The target is holo-[acyl-carrier-protein] synthase from Pseudomonadota, with the sequence MPETSAAQIRVGIDLVQISRIAESIERFGARFLRRVYTDGEIDYACSAPTSEGERLAARFAAKEATKKALGLDGVGWRDIEVQRNASGACHLVLYGAARAAAGAARLALSMSHDGNQATAVVIAYE
The starting binder is a nanobody, numbered, like the target, sequentially along the chain shown: QVQLQESGGGLVQPGGSLRLSCAASGLPIRRNAMSWYRQAPGKERELVATTIGGGLVIQYADSVKGRFTISRDNAKNTVSLQMNSLKPEDTAVYYCNLEVVTGDDEYNYWGQGTQVTVSS

Folding the sequences together gives this model.
């Protein structure tokens, strides 16, 4: 009866205070943005000023959730990118060591925000 | 070629208002920090206001808080400084600054400045 061995399902979740992102920018300046986010992520976040904080926080949460799902340590923040497809739906693109660590796994991403909170869930599966 | 061009300076009476504008070309401002600095005769250039990213973080010098407002328009690639309740102490050449961080390097670009004179 191996109809399903325990599926190789790994889950990561993270919750980020949106105000913490602003505090990090206040403390570390534009360097924080450039070290954590890709150009595309910054462009998208900044295109809607009233949503900038929540967009950055959700992407931070997605990067953290990805690290947890894959059991990563020491992977660069920019190696885990949230992109949008033509429909506007978000998905993960991995580079470098993060891509290597994912191997054959596929990644599903969901993000949400409410008030001062942003969250992301990442499921890695084969 | 990165270029910054300030405008909007002039002569104004105490208590008056001016709006400075800085048009940037050669690089988008939305990924970077934009600042206003000022320099009075015989003094060092000092920071007045900074806006970072799409405007999520804004910082002011204590001497201008509540009187000056920095704003940005990423689509027009401009940053502005609304200066209200002007005082003689605000008299200076005002400079626009664009700070670009690329990897480990930091680059600063400056405009040529615009004179603000507050006098009765």
């Amino acid at each position: 009866m191996p109809e399903t061995s325990a599926a190789q399902i790994r889950v990561g979740i993270d919750l980020v205070q949106i105000s913490r992102i602003a505090e990090s920018i206040e403390r570390f300046g534009a360097r924080f943005l450039r070290r954590v986010y890709t150009d595309g992520e910054i462009d998208y976040a900044c295109s809607a000023p009233t949503s900038e904080g929540e967009r950055l926080a959700a992407r931070f949460a997605a990067k953290e959730a990805t690290k947890k799902a894959l059991g990563l340590d020491g992977v660069g923040w920019r190696d885990i990118e949230v992109q949008r497809n033509a429909s506007g739906a978000c998905h993960l693109v991995l580079y470098g060591a993060a891509r290597a660590a994912a191997g054959a796994a596929r990644l599903a991403l969901s993000m949400s925000h409410d008030g001062n909170q942003a969250t992301a869930v990442v499921i890695a599966y084969e | 070629q990165v270029q910054l061009q300030e405008s909007g300076g002039g002569l104004v009476q105490p208590g008056g208002s001016l709006r400075l504008s800085c048009a940037a070309s050669g690089l988008p401002i939305r990924r970077n920090a934009m600042s206003w600095y000022r320099q009075a005769p015989g003094k060092e250039r000092e920071l007045v206001a900074t806006t970072i990213g799409g405007g999520l973080v804004i910082q002011y010098a204590d001497s201008v808080k509540g009187r000056f407002t920095i704003s940005r328009d990423n689509a027009k690639n401009t940053v502005s400084l609304q200066m209200n309740s002007l005082k003689p102490e605000d008299t200076a050449v005002y400079y626009c600054n664009l700070e670009v961080v690329t990897g480990d390097d930091e680059y600063n670009y400056w405009g040529q400045g615009t004179q603000v004179t507050v006098s009765s």
Every structure and every effect described here is computed by a structure prediction model, and none has been confirmed by experiment.

Introduce I52W together with G55V and what you get is a large predicted decline in binding. Both positions lie in CDR2. In the parent sequence, binder I52 packs against I25, G29 and A30 of the target, while the backbone of binder G55 hydrogen-bonds to target E52. With both swaps in place, the model no longer settles on a confident placement of the nanobody, so the contacts of W52 and V55 cannot be read. The two changes came together, and neither can be singled out. The parent sequence stands.

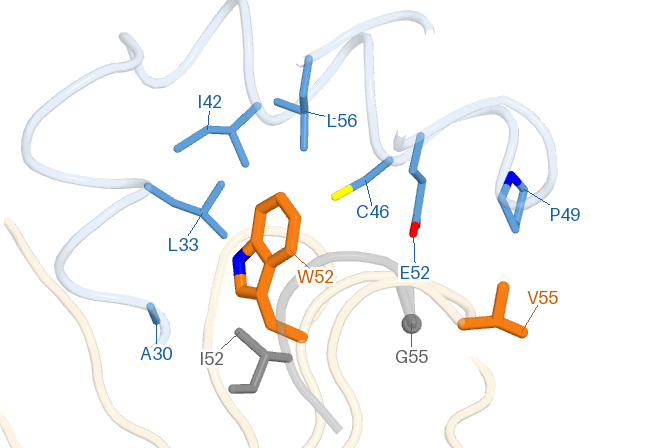
Close-up of I52W and G55V, with the old side chains gray, the new ones orange, and target residues A30, L33, I42, C46, P49, E52 and L56 blue. Each close-up shows one of several predicted models, with close polar atoms joined by dashes; the description keeps to bonds found in a majority of the models.

Predicted binding of the target by this binder after R31S and V57I deteriorates badly. Binder R31, in CDR1, forms salt bridges with target D39 and D43 and also packs on I42, although it sits near the like-charged R34. Binder V57, in CDR2, lies against A22, I25 and E26. The modelled complex loses its definition once both are replaced. Serine carries no charge to offer the two aspartates, which may be part of the cause, but the pair does not isolate it. Neither swap is kept.

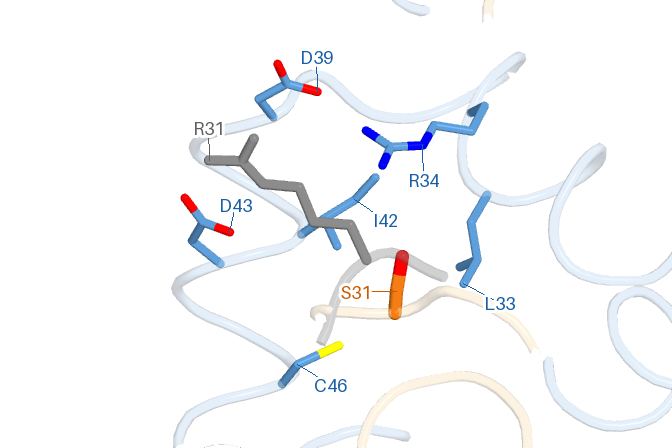
Close-up of R31S, showing target residues L33, R34, D39, I42, D43 and C46.

The interaction made by the L56R variant loses a great deal of predicted strength against the parent sequence. Here a single CDR2 residue changes. Binder L56 packs on A22, E52 and G53 of the target, and its backbone hydrogen-bonds to E52. With arginine there, no reliable arrangement of the two proteins emerges. A likely reason is that a long, charged side chain replaces an oily one at a packed position. Leucine is retained.

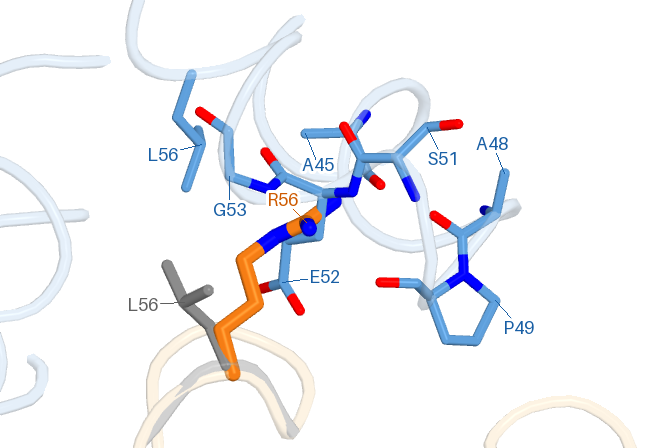
Close-up of L56R, the variant laid onto the earlier design's pose, with target residues A45, A48, P49, S51, E52, G53 and L56.

R30L — predicted call: better. In CDR1, binder R30 packs on target D43 and forms a salt bridge with it. Leucine gives up that charged pairing and packs instead on C46 and S47. Because this swap stands alone, the predicted gain belongs to it. The inference is that a nonpolar side chain suits the surface around C46 better than a charged one does, even at the cost of a salt bridge. R30L is carried forward into the new parent sequence.

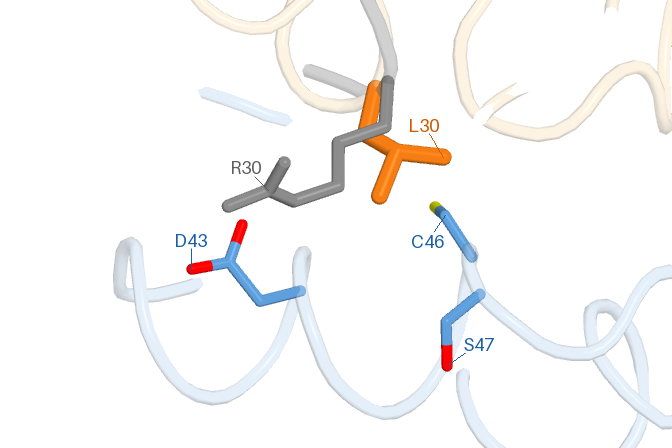
Close-up of R30L, with target residues D43, C46 and S47.

In this binder, G53D with D104Q sharply reduces predicted binding. Binder G53, in CDR2, makes only slight contact with target L33, C46 and E52; binder D104, in CDR3, forms a salt bridge with target R35. After the swaps, the model offers no trustworthy interface. Aspartate adds a negative charge near E52, and glutamine removes the one facing R35; either could contribute, and the result does not separate them. The parent sequence remains the one with L30.

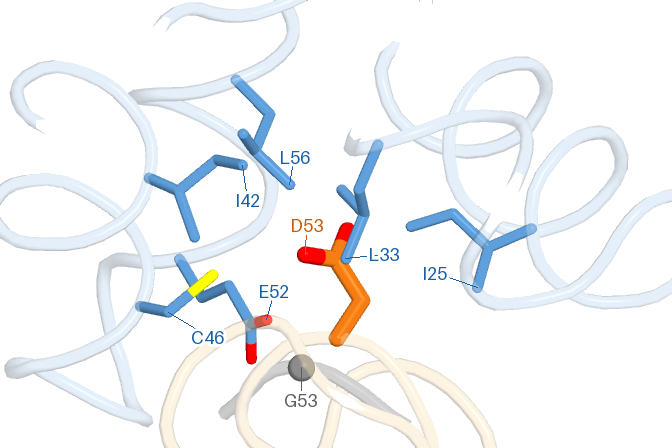
Close-up of G53D, the variant laid onto the earlier design's pose, with target residues I25, L33, I42, C46, E52 and L56.

If one had to sum up G54K plus L56K in a word, it would be worse, and by a wide predicted margin. Both residues belong to CDR2, and both use their backbones to hydrogen-bond to target E52; L56 also packs on A22, E52 and G53. Two lysines leave the predicted complex without a dependable pose. As with arginine at 56, a charged side chain takes the place of an oily one, which may matter here, though G54K changes at the same time. Both swaps are dropped.

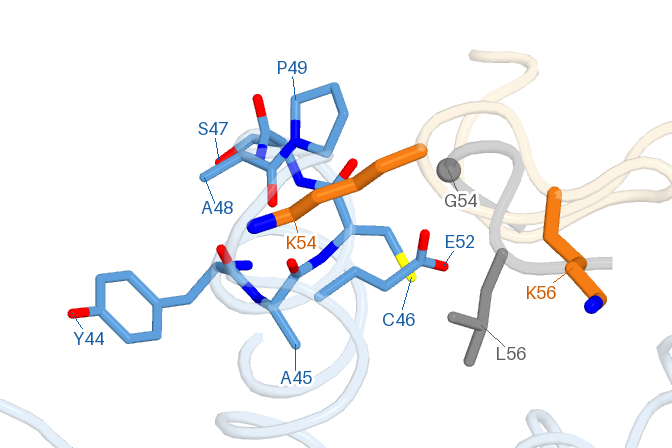
Close-up of L56K and G54K, the variant laid onto the earlier design's pose, with target residues Y44, A45, C46, S47, A48, P49 and E52.

Introduce L30F and V57K and what you get is a large decline in predicted binding. Binder L30 packs on target C46 and S47, and binder V57 on A22, I25 and E26. The variant's placement on the target becomes too uncertain to interpret. Lysine brings a charge to a largely nonpolar contact, a plausible source of trouble, but phenylalanine was never tested without it. L30 and V57 both stay.

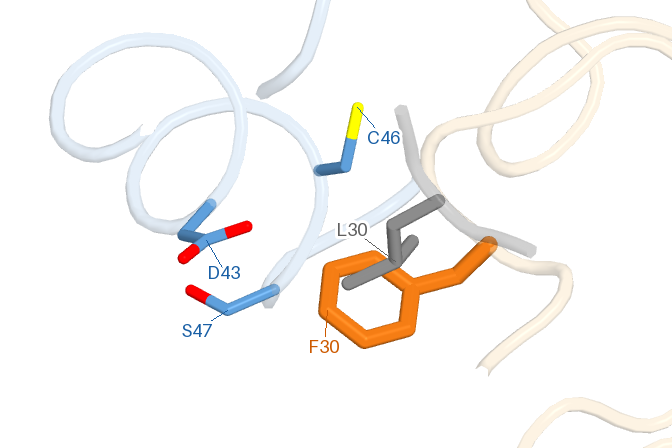
Close-up of L30F, with target residues D43, C46 and S47.

Predicted binding of the target by this binder after A33D and Q59M deteriorates strongly. Neither original residue does much at this interface: A33, in CDR1, lightly meets target A30, and Q59, in CDR2, lightly meets E26. Even so, the model loses confidence in how the proteins fit together. Such slight contacts do not explain so large a drop. One possibility is the charge that aspartate introduces beside an alanine, but the pairing leaves this open. The parent sequence is unchanged.

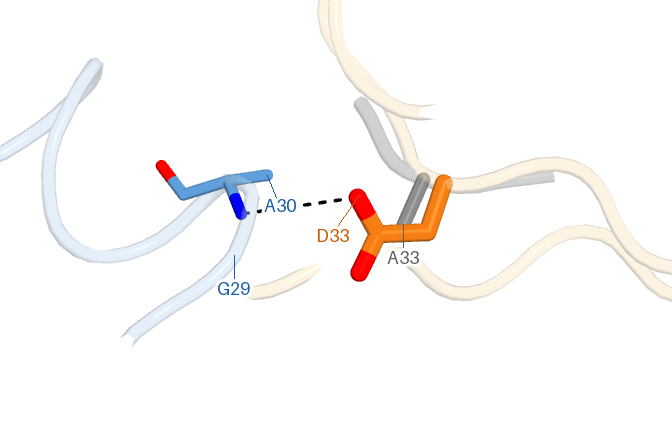
Close-up of A33D, with target residues G29 and A30.

The interaction made by the L56R variant, now tried in the parent that carries L30, again loses much predicted strength. Binder L56 still packs on A22, E52 and G53 of the target and still makes its backbone hydrogen bond to E52. Arginine once more leaves no confident arrangement. The repeat supports the earlier inference that this position favors an oily side chain over a charged one, whichever residue occupies position 30. L56 is kept.

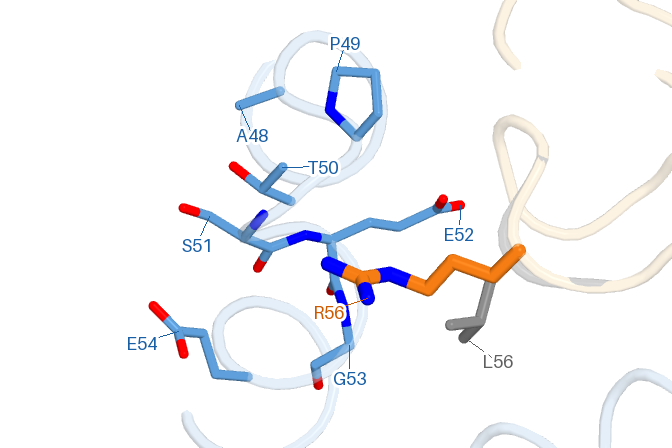
Close-up of L56R, the variant laid onto the earlier design's pose, with target residues A48, P49, T50, S51, E52, G53 and E54.

G53L with G55K — predicted call: worse. This time the pose survives, so the contacts can be compared. Binder L53 now packs on target L33 and C46, where glycine made only slight contact, and K55 keeps the backbone hydrogen bond to E52. Binder L56 also gains packing on I25, but L30 loses S47 and I52 loses A30. Those losses may outweigh the gains, though the contacts alone do not settle it. Neither swap is carried forward.

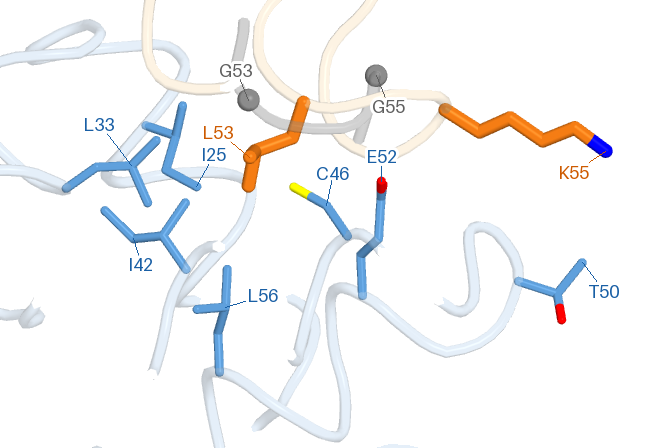
Close-up of G53L and G55K, with target residues I25, L33, I42, C46, T50, E52 and L56.

In this binder, E106Y does not noticeably alter predicted binding. Binder E106, in CDR3, packs on target R31 and forms a salt bridge with it. Tyrosine has no such charge and merely grazes the same arginine. As the only change, it suggests that this salt bridge contributes little to the predicted interface. With nothing gained, E106 stays in the parent sequence.

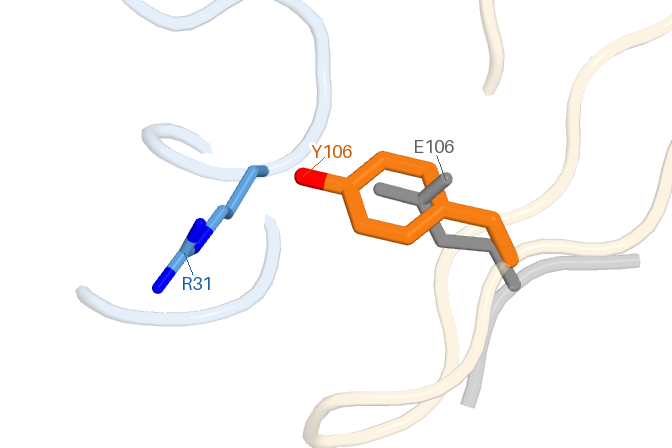
Close-up of E106Y, with target residue R31.

If one had to sum up G53L plus D104E in a word, it would be better, as a prediction. Binder L53 packs on target L33 and C46, while E104 gives up the salt bridge with R35 and lightly touches R34 and R78. The whole pose shifts: Q59 now packs on E26, and E99 packs on A30 and forms a salt bridge with R34, whereas L30 loses S47 and R31 loses its packing on D39. The added nonpolar contact at 53 is a reasonable partial explanation, but credit cannot be divided. Both swaps join L30 in the parent sequence.

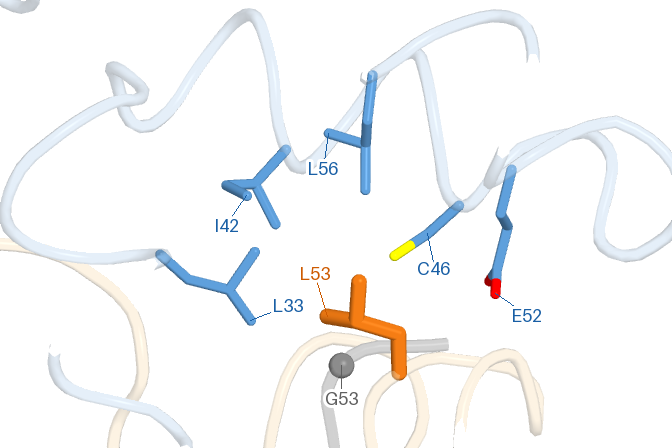
Close-up of G53L, with target residues L33, I42, C46, E52 and L56.

Introduce I52Y and E104Y and what you get is a predicted improvement in binding. Binder I52 packs on target I25 in this parent; Y52 covers both I25 and G29. At 104, glutamate's light contact with R34 and R78 gives way to tyrosine packing on R78. Larger aromatic side chains probably cover more of the target at both positions, although the two effects are not separated. Both tyrosines are carried forward.

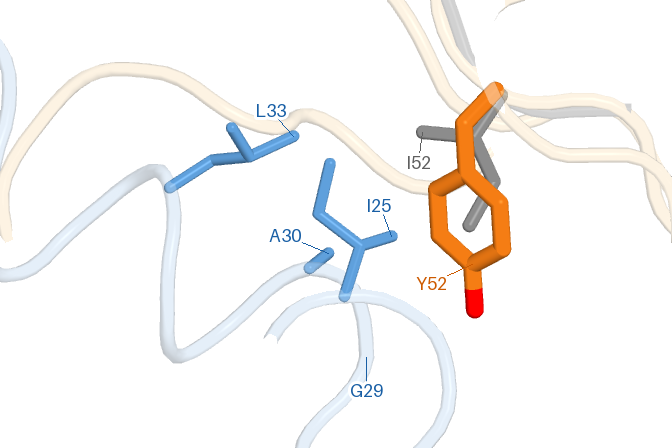
Close-up of I52Y, with target residues I25, G29, A30 and L33.

Predicted binding of the target by this binder after L56I and T102V deteriorates markedly, although a pose is still found. Binder I56 keeps its packing on target I25 and E52 and its backbone hydrogen bond to E52, but loses G53. Binder T102, in CDR3, packs on D39 and I42; V102 holds no steady contact. R31 gains I42, while Q59 loses both its packing on E26 and its hydrogen bond to that residue's backbone, and E99 loses A30. The decline fits this broad loss of contact, without assigning it to either swap. The parent sequence holds.

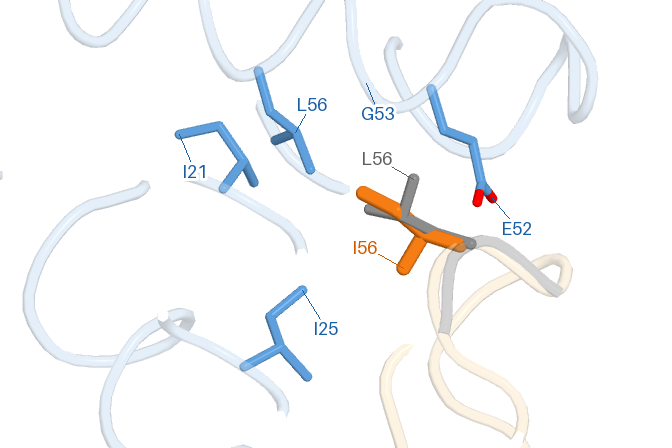
Close-up of L56I, with target residues I21, I25, E52, G53 and L56.

The interaction made by the variant with Y52D and Y104G loses much of its predicted strength against the parent sequence. Binder Y52 packs on target I25 and G29, and Y104 on R78. With both aromatic rings removed, the model finds no convincing pose. The loss of two large packing side chains is a likely factor, and the charge of D52 beside I25 may add to it. Both tyrosines remain.

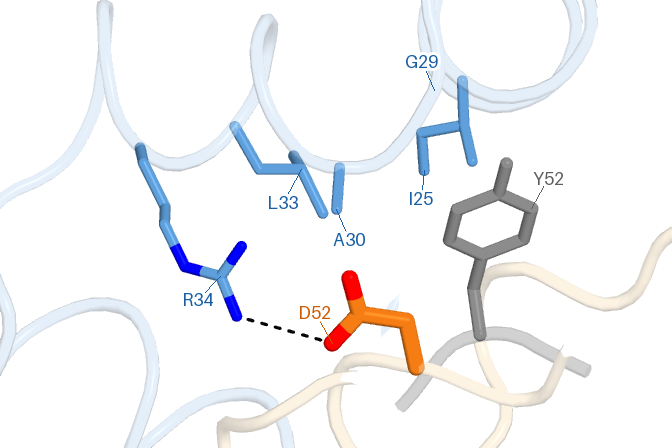
Close-up of Y52D, with target residues I25, G29, A30, L33 and R34.

Y52I with T102D — predicted call: much worse. Binder Y52 packs on target I25 and G29, and T102 on D39 and I42. No stable interface can be read from the variant. Isoleucine was the original residue at 52, so its presence is not an obvious explanation; D102 would put a negative charge near target D39, and that repulsion is a plausible cause, though not an isolated one. Neither swap is adopted.

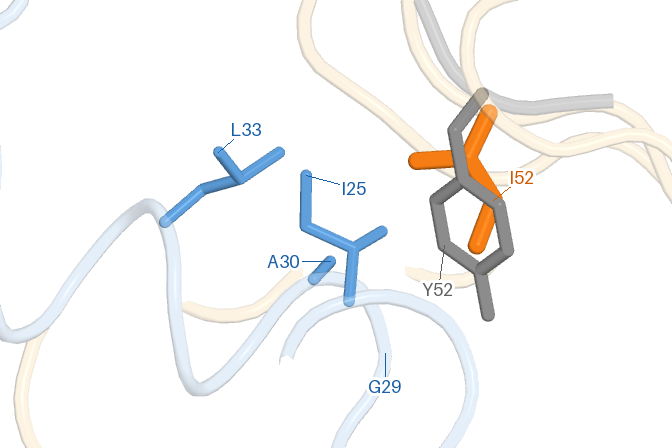
Close-up of Y52I, with target residues I25, G29, A30 and L33.

In this binder, R31K with G54Y greatly reduces predicted binding. Binder R31 forms a salt bridge with target D43, and the backbone of G54 hydrogen-bonds to E52. The variant gives no confident placement. Lysine keeps the positive charge, so loss of charge cannot be the reason; the bulk of tyrosine in place of glycine may be, but the pair leaves that unproven. R31 and G54 stay.

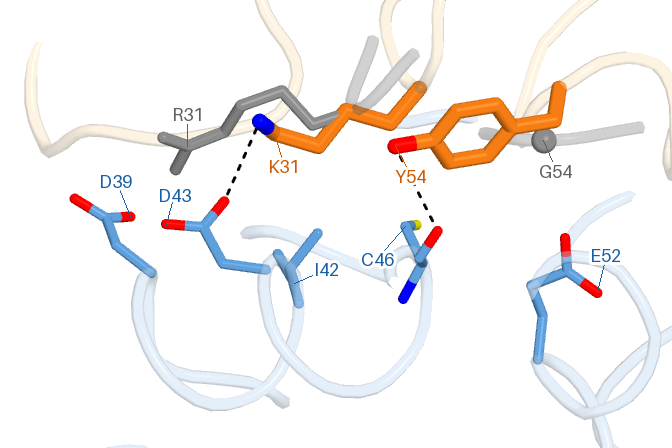
Close-up of R31K and G54Y, with target residues D39, I42, D43, C46 and E52.

If one had to sum up R31L plus D105L in a word, it would be worse, by a large predicted margin. Binder R31 again supplies the salt bridge with target D43, and binder D105, in CDR3, lightly touches R34. The predicted complex loses its defined pose. Leucine cannot pair with D43, which probably matters, but D105 changes too. The parent sequence is left as it was.

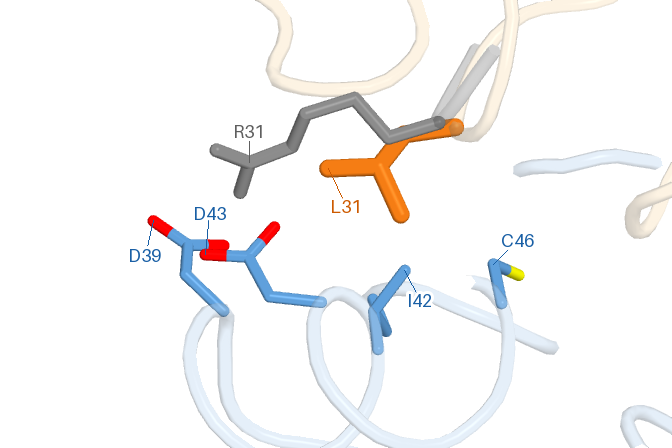
Close-up of R31L, with target residues D39, I42, D43 and C46.

The best design overall therefore carries R30L, I52Y, G53L and D104Y relative to the start, and its predicted binding is far better: QVQLQESGGGLVQPGGSLRLSCAASGLPILRNAMSWYRQAPGKERELVATTYLGGLVIQYADSVKGRFTISRDNAKNTVSLQMNSLKPEDTAVYYCNLEVVTGYDEYNYWGQGTQVTVSS

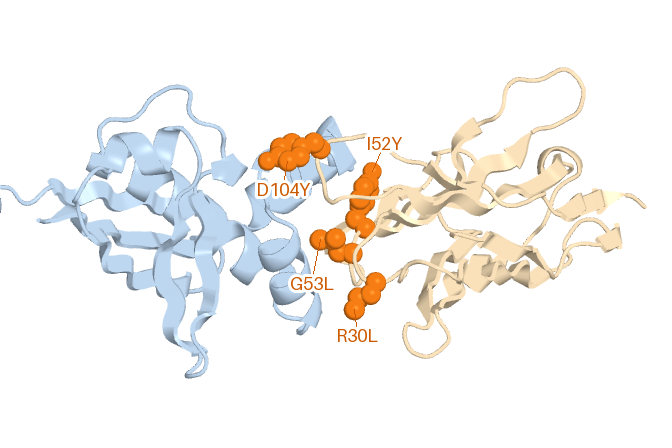
The whole final complex, with the target pale blue, the binder pale orange, and the side chains that differ from the start shown as orange spheres.

Taken together, the predictions favor a binder that meets this target mainly through nonpolar and aromatic packing, supported by a few polar contacts. Position 30 favors leucine against C46, the clearest single gain. Leucine at 53, against L33 and C46, and tyrosines at 52 and 104, against I25, G29 and R78, appear in the improved designs, but each arrived with a partner, so their separate worth is uncertain. Leucine at 56 should be kept: arginine fails there alone in two parents, and lysine and isoleucine fail in combinations.

Other positions call for caution. Arginine at 31 pairs with D43, and every variant that replaces it fares far worse, always alongside a second swap. Threonine at 102, valine at 57 and the glycines at 54 and 55 are also best left alone on present evidence, though none was tested singly. Position 106 tolerates tyrosine, so its salt bridge seems dispensable. The predictions advise most firmly against a charged side chain at 56; added charge at 53, 57 or 102 is suspect, but not proven harmful.